A nanobody against the FAD assembly factor SdhE

SdhE is a small protein that helps attach the flavin cofactor to succinate dehydrogenase. The version considered here comes from Alphaproteobacteria, and the binder is a 125-residue nanobody.

Target sequence: MADPQAGQRKRLLFQSTRRGTKESDLILGGFAQAHLAGMDSGQLGRYSALLEQNDPDLLGWVIGTRTPPADHDNDVLALLIEFKNSLS

Starting nanobody: QVQLVESGGGSVQAGGSLRLSCAASGSTSSIVYLGWFRQAPGKEREGVAALFKIGRITYYADSVKGRFTVSLDNAKNTVYLQMNSLKPEDTALYYCAALLDFTDDPLRPENYDYWGQGTQVTVSA

The site on the target is largely helical. It combines the hydrophobic Leu26, Ile27, Pro56, Leu59 and Ile63 with the charged Lys22, Glu23, Asp55 and Lys84, while loops contribute Thr21, Thr65, Arg66, Leu87 and Ser88. Numbering runs sequentially along each chain and follows no antibody scheme. All structures and binding outcomes here are computed, not measured. Each round makes one or more swaps in the nanobody and compares the variant with the best design so far.

The first round makes D104P in CDR3, a predicted winner for binding the target. Proline, like the aspartate before it, only grazes the target's Thr21, but the binder's nearby Phe102 gains contact with the target's Asp55. Proline may steady the loop, or removing a negative charge may help near acidic target residues. The swap is carried forward.

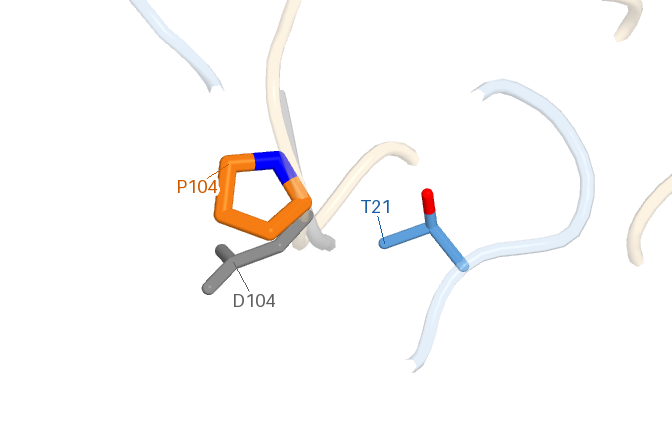
D104P beside the target's Thr21, with the old side chain gray, the new one orange and target residues blue. Here and below, any dashes link polar atoms that lie close in one sampled model; the text goes by what most predictions agree on, which may be fewer bonds.

In the Y33P variant, the predicted interaction with the target is greatly weakened. Tyr33 in CDR1 lies against the target's Glu23 and hydrogen-bonds to it, whereas the variant finds no reliable binding arrangement. Proline lacks both the aromatic face and the hydroxyl, and may also distort the backbone.

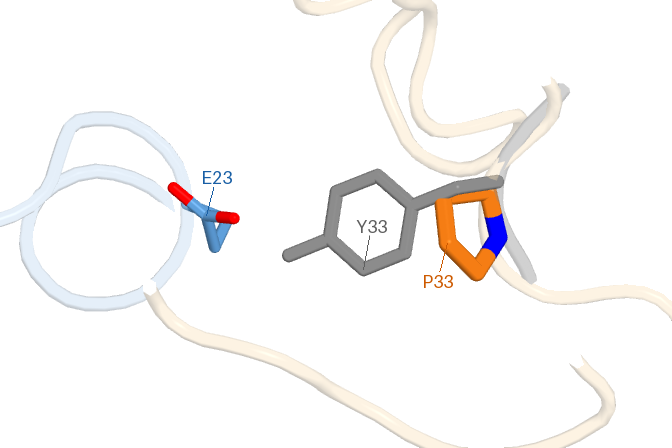
Y33P with the target's Glu23.

Next comes V32F/F52M, a large loss for predicted binding. In CDR1, Phe32 meets the target's Ile63 as valine does. In CDR2, Phe52 spans the target's Glu23, Ile27 and Ile63, but methionine keeps only Glu23, and the binder's Ile54 also loses Ile63. Thinner hydrophobic packing is a plausible cause, although neither swap is tested alone.

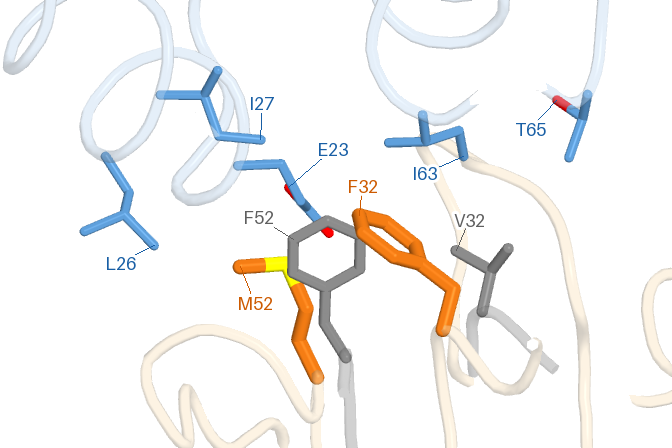
V32F/F52M with the target's Glu23, Leu26, Ile27, Ile63 and Thr65.

Y33W/L100V counts as a predicted loser for binding. Tryptophan still rests on the target's Glu23 but forms no hydrogen bond to it, and the binder also loses contacts with Lys22 and Asp55. Position 100 in CDR3 only brushes the target's Thr65 with either side chain, so suspicion falls on the tryptophan.

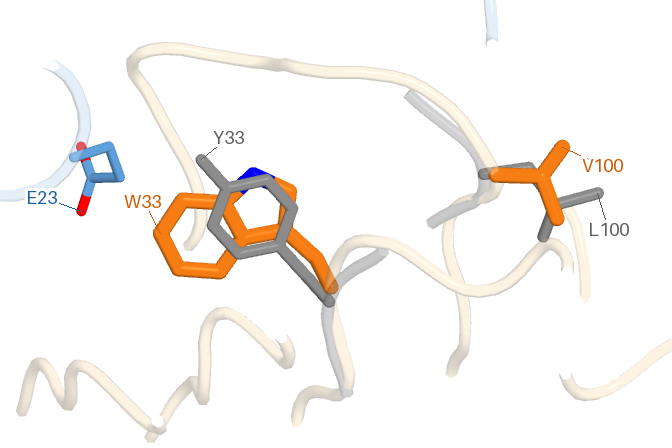
Y33W/L100V with the target's Glu23.

With G55T/I57L, both in CDR2, the modelled interaction is much weaker. Leu57 keeps isoleucine's contacts with the target's Lys22, Glu23 and Leu26. Thr55 presses on Leu26 and Leu87 where glycine makes little contact, while the binder's Phe52 loses Ile63 and its Ile54 loses Leu87. The added bulk may push the loop out of place.

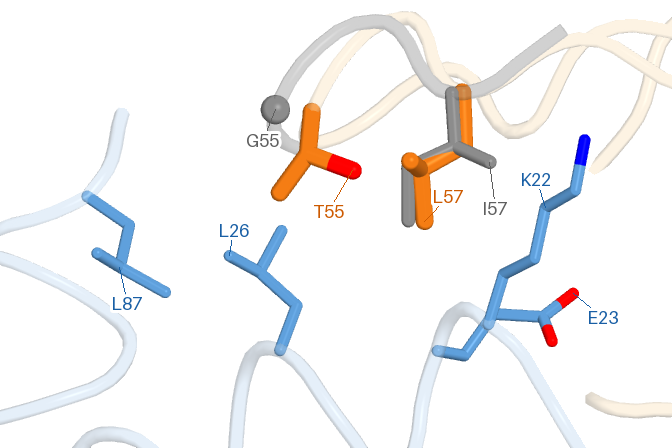
G55T/I57L with the target's Lys22, Glu23, Leu26 and Leu87.

F52P/L100F is a heavy loss for predicted binding, and no dependable complex emerges. Proline removes the ring that covers the target's Glu23, Ile27 and Ile63, and constrains the CDR2 backbone. That could suffice, but a contribution from the larger side chain at the peripheral position 100 cannot be excluded.

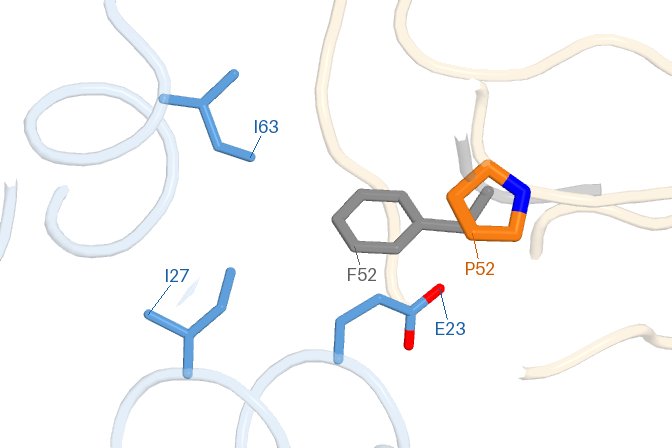
F52P, with the variant laid onto the earlier design's pose, beside the target's Glu23, Ile27 and Ile63.

Y33R/Y59F rates as a predicted loser by a wide margin, again without a credible pose. Tyr59 in CDR2 lies on the target's Lys22 and Glu23 and, like Tyr33, hydrogen-bonds to Glu23. The pair of swaps removes both hydroxyls. Arginine could in principle pair with the glutamate, but its charge does not appear to compensate.

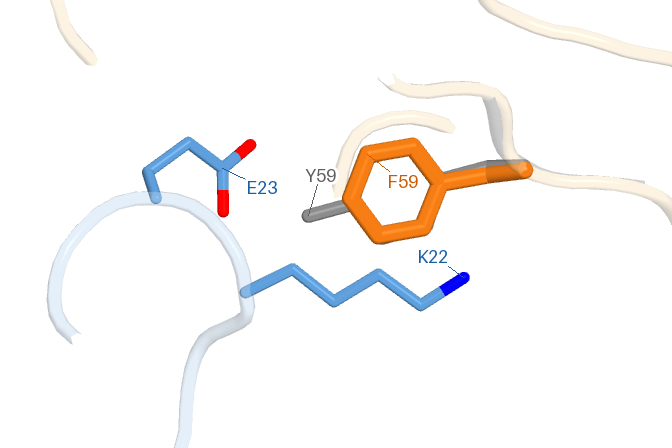
Y59F, with the variant laid onto the earlier design's pose, beside the target's Lys22 and Glu23.

In the V32W/P104Y variant, the predicted interaction is preserved. Trp32 extends beyond the target's Ile63 to Leu59, Gly60 and Thr65, hydrogen-bonding to the last, and Tyr104 settles against Thr21. However, the binder's Thr58 loses its backbone hydrogen bond to Lys22, and its Tyr59 no longer packs against Glu23. Gains and losses may cancel, and neither swap is kept.

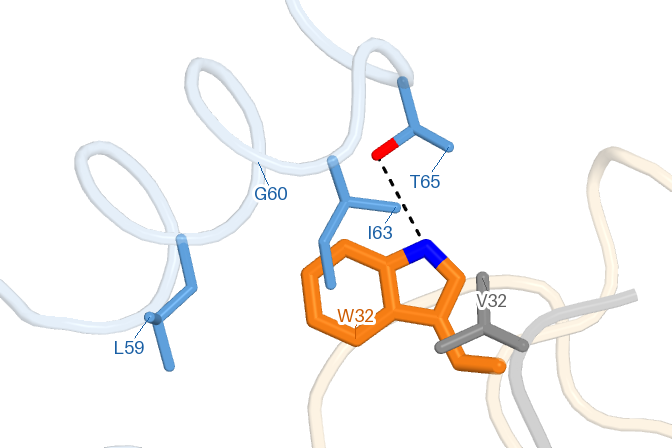
V32W with the target's Leu59, Gly60, Ile63 and Thr65.

I54L, in CDR2, is a loss for predicted binding. Both isomers touch the target's Lys84 and Leu87, but leucine trades Ile63 for Ile27. Since size and hydrophobicity hardly change, the position of the branch probably determines the fit.

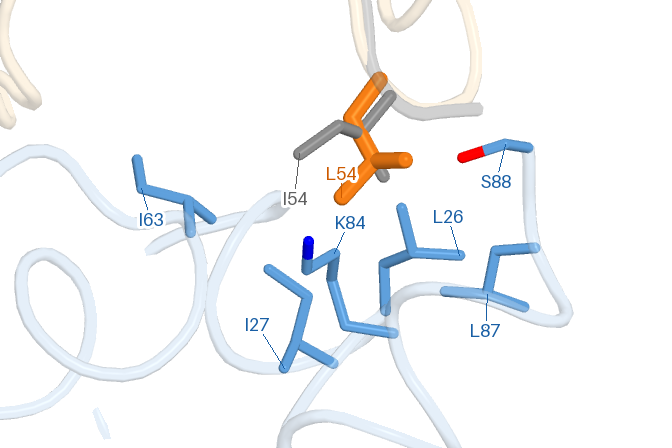
I54L with the target's Leu26, Ile27, Ile63, Lys84, Leu87 and Ser88.

T58E counts as neutral for predicted binding and is not retained. This CDR2 residue hydrogen-bonds to the target's Lys22 through the backbone both before and after the swap, which probably explains why a new side chain matters little.

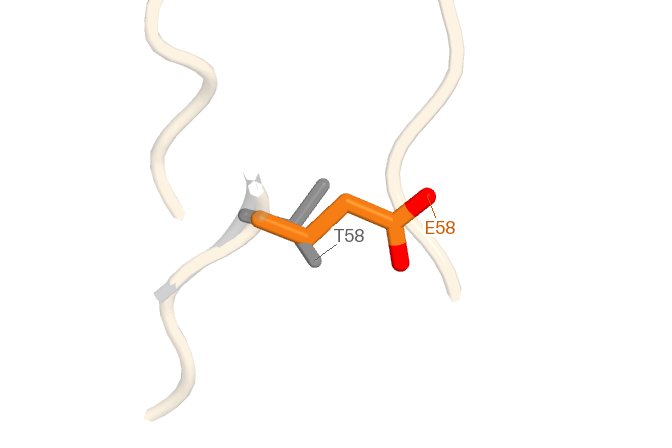
T58E, with no target residue close enough to be drawn.

With I57L alone, the modelled interaction is strengthened, and the swap joins Pro104 in the best design so far. Leucine touches the same target residues as isoleucine, Lys22, Glu23 and Leu26, so the contacts do not explain the gain. The result does implicate Thr55 in the poor showing of G55T/I57L.

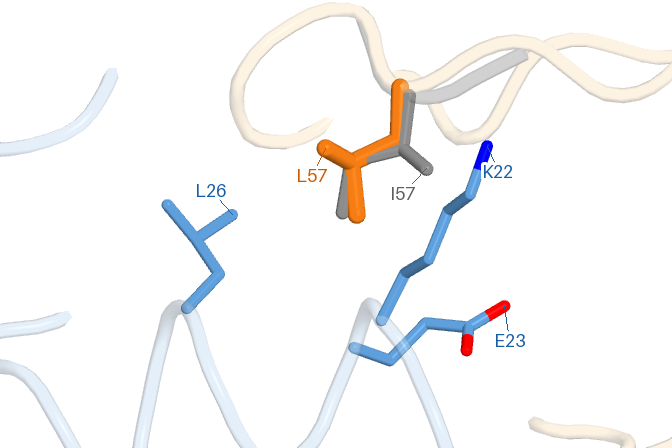
I57L with the target's Lys22, Glu23 and Leu26.

L100V by itself makes no real difference to predicted binding, and Leu100 stays. Either side chain merely skims the target's Thr65. This supports the inference that tryptophan is the costly part of Y33W/L100V.

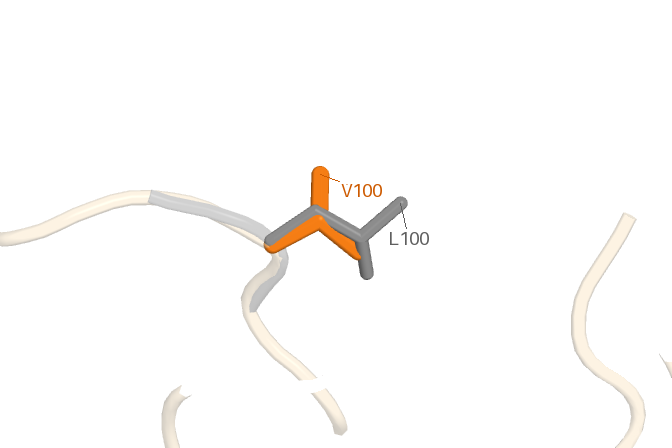
L100V, with no target residue close enough to be drawn.

Y33N is a predicted loser by a large margin. The nanobody adopts a different pose, in which its Asn33 hydrogen-bonds to the target's Gln33 and leaves Glu23. Asparagine can donate a hydrogen bond, but it seems too short to reproduce tyrosine's reach and packing.

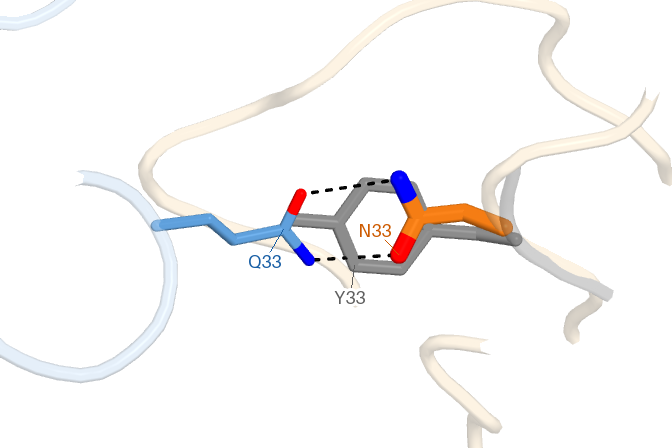
Y33N, with the old binder laid onto the new pose, beside the target's Gln33.

In the F52V variant, the predicted interaction is far weaker, and no convincing pose is found. Valine is hydrophobic but probably too small to bridge the target's Glu23, Ile27 and Ile63. Made alone, this swap shows how heavily the modelled complex depends on Phe52.

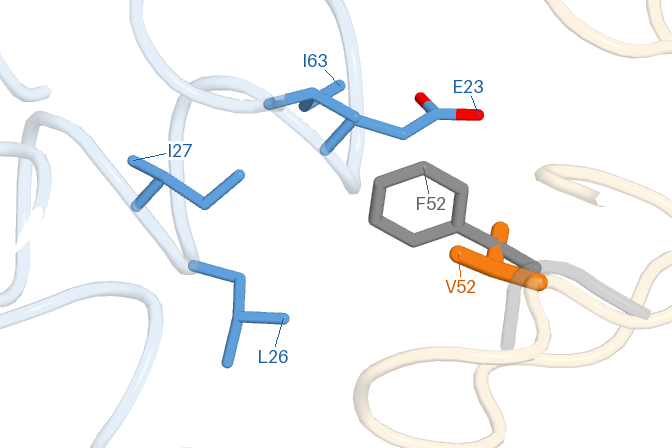
F52V, with the variant laid onto the earlier design's pose, beside the target's Glu23, Leu26, Ile27 and Ile63.

G55A is a loss for computed binding. Glycine lightly touches the target's Leu26 and Leu87, alanine brushes only Leu26, and the binder's Ile54 loses Leu87, as it does alongside Thr55. Even a methyl group may crowd the turn, or the backbone may need a conformation that suits glycine.

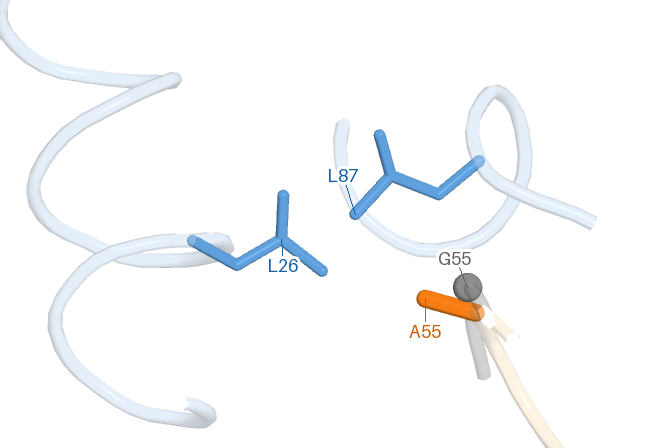
G55A with the target's Leu26 and Leu87.

Y33Q/F52Y rates as a severe predicted loser, with no trustworthy complex. Glutamine removes the ring lying on the target's Glu23, while tyrosine brings a polar hydroxyl toward the hydrophobic Ile27 and Ile63. Either could be harmful, and their effects cannot be separated here.

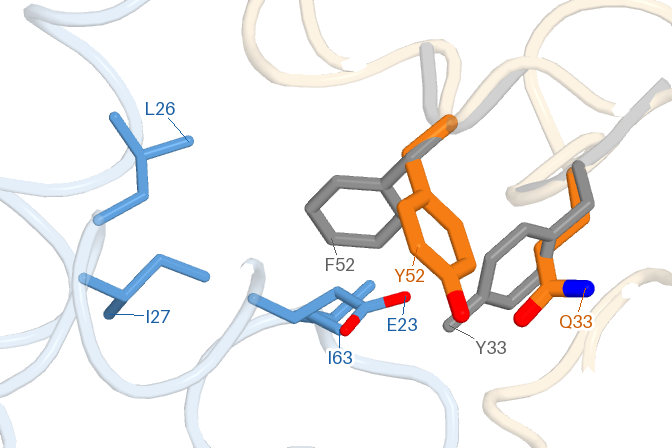
Y33Q/F52Y, with the variant laid onto the earlier design's pose, beside the target's Glu23, Leu26, Ile27 and Ile63.

In the D101E/T103N variant, the predicted interaction is strengthened, and both CDR3 swaps are kept. Glu101 retains aspartate's salt bridge with the target's Arg66 but gives up the hydrogen bond to Thr65. Asn103, like threonine, hardly reaches Glu23. The longer acid might meet the arginine more comfortably, but the contacts show no clear gain and neither swap can be credited alone.

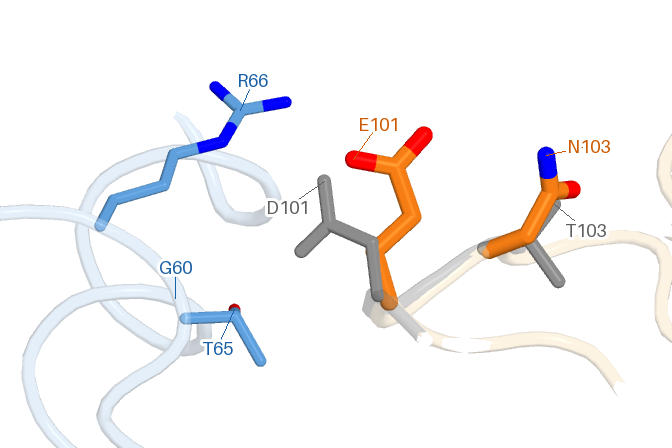
D101E/T103N with the target's Gly60, Thr65 and Arg66.

The best design overall carries I57L/D101E/T103N/D104P. It is predicted to bind far better than the starting nanobody, and its interface is modelled with confidence.

Final nanobody: QVQLVESGGGSVQAGGSLRLSCAASGSTSSIVYLGWFRQAPGKEREGVAALFKIGRLTYYADSVKGRFTVSLDNAKNTVYLQMNSLKPEDTALYYCAALLEFNPDPLRPENYDYWGQGTQVTVSA

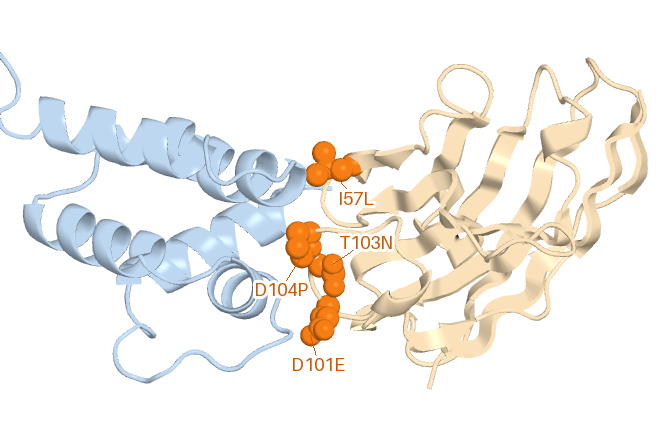
The whole final complex, with the target pale blue, the binder pale orange and the side chains that differ from the start as orange spheres.

For this target, the predictions favor a binder that surrounds Glu23 with aromatic rings and hydrogen-bond donors, here Tyr33 and Tyr59, and covers the adjacent hydrophobic surface. The binder's Phe52 spans the target's Glu23, Leu26, Ile27 and Ile63, and its Phe102 covers Glu23, Asp55, Pro56 and Leu59. Aliphatic shape matters in CDR2, with isoleucine preferred at 54 and leucine at 57. Position 55 is best left as glycine, whose backbone hydrogen-bonds to that of the target's Ser88 in the final model. In CDR3, the favored design has an acid at 101 facing the target's Arg66, and proline at 104.

The predictions argue against replacing Tyr33 or Phe52 and against adding a side chain at 55. Binder positions 58 and 100 tolerate glutamate and valine, respectively, without benefit. Extra contacts from bulky residues bring no predicted advantage when they come at the expense of those around the target's Lys22, Glu23 and Ile63.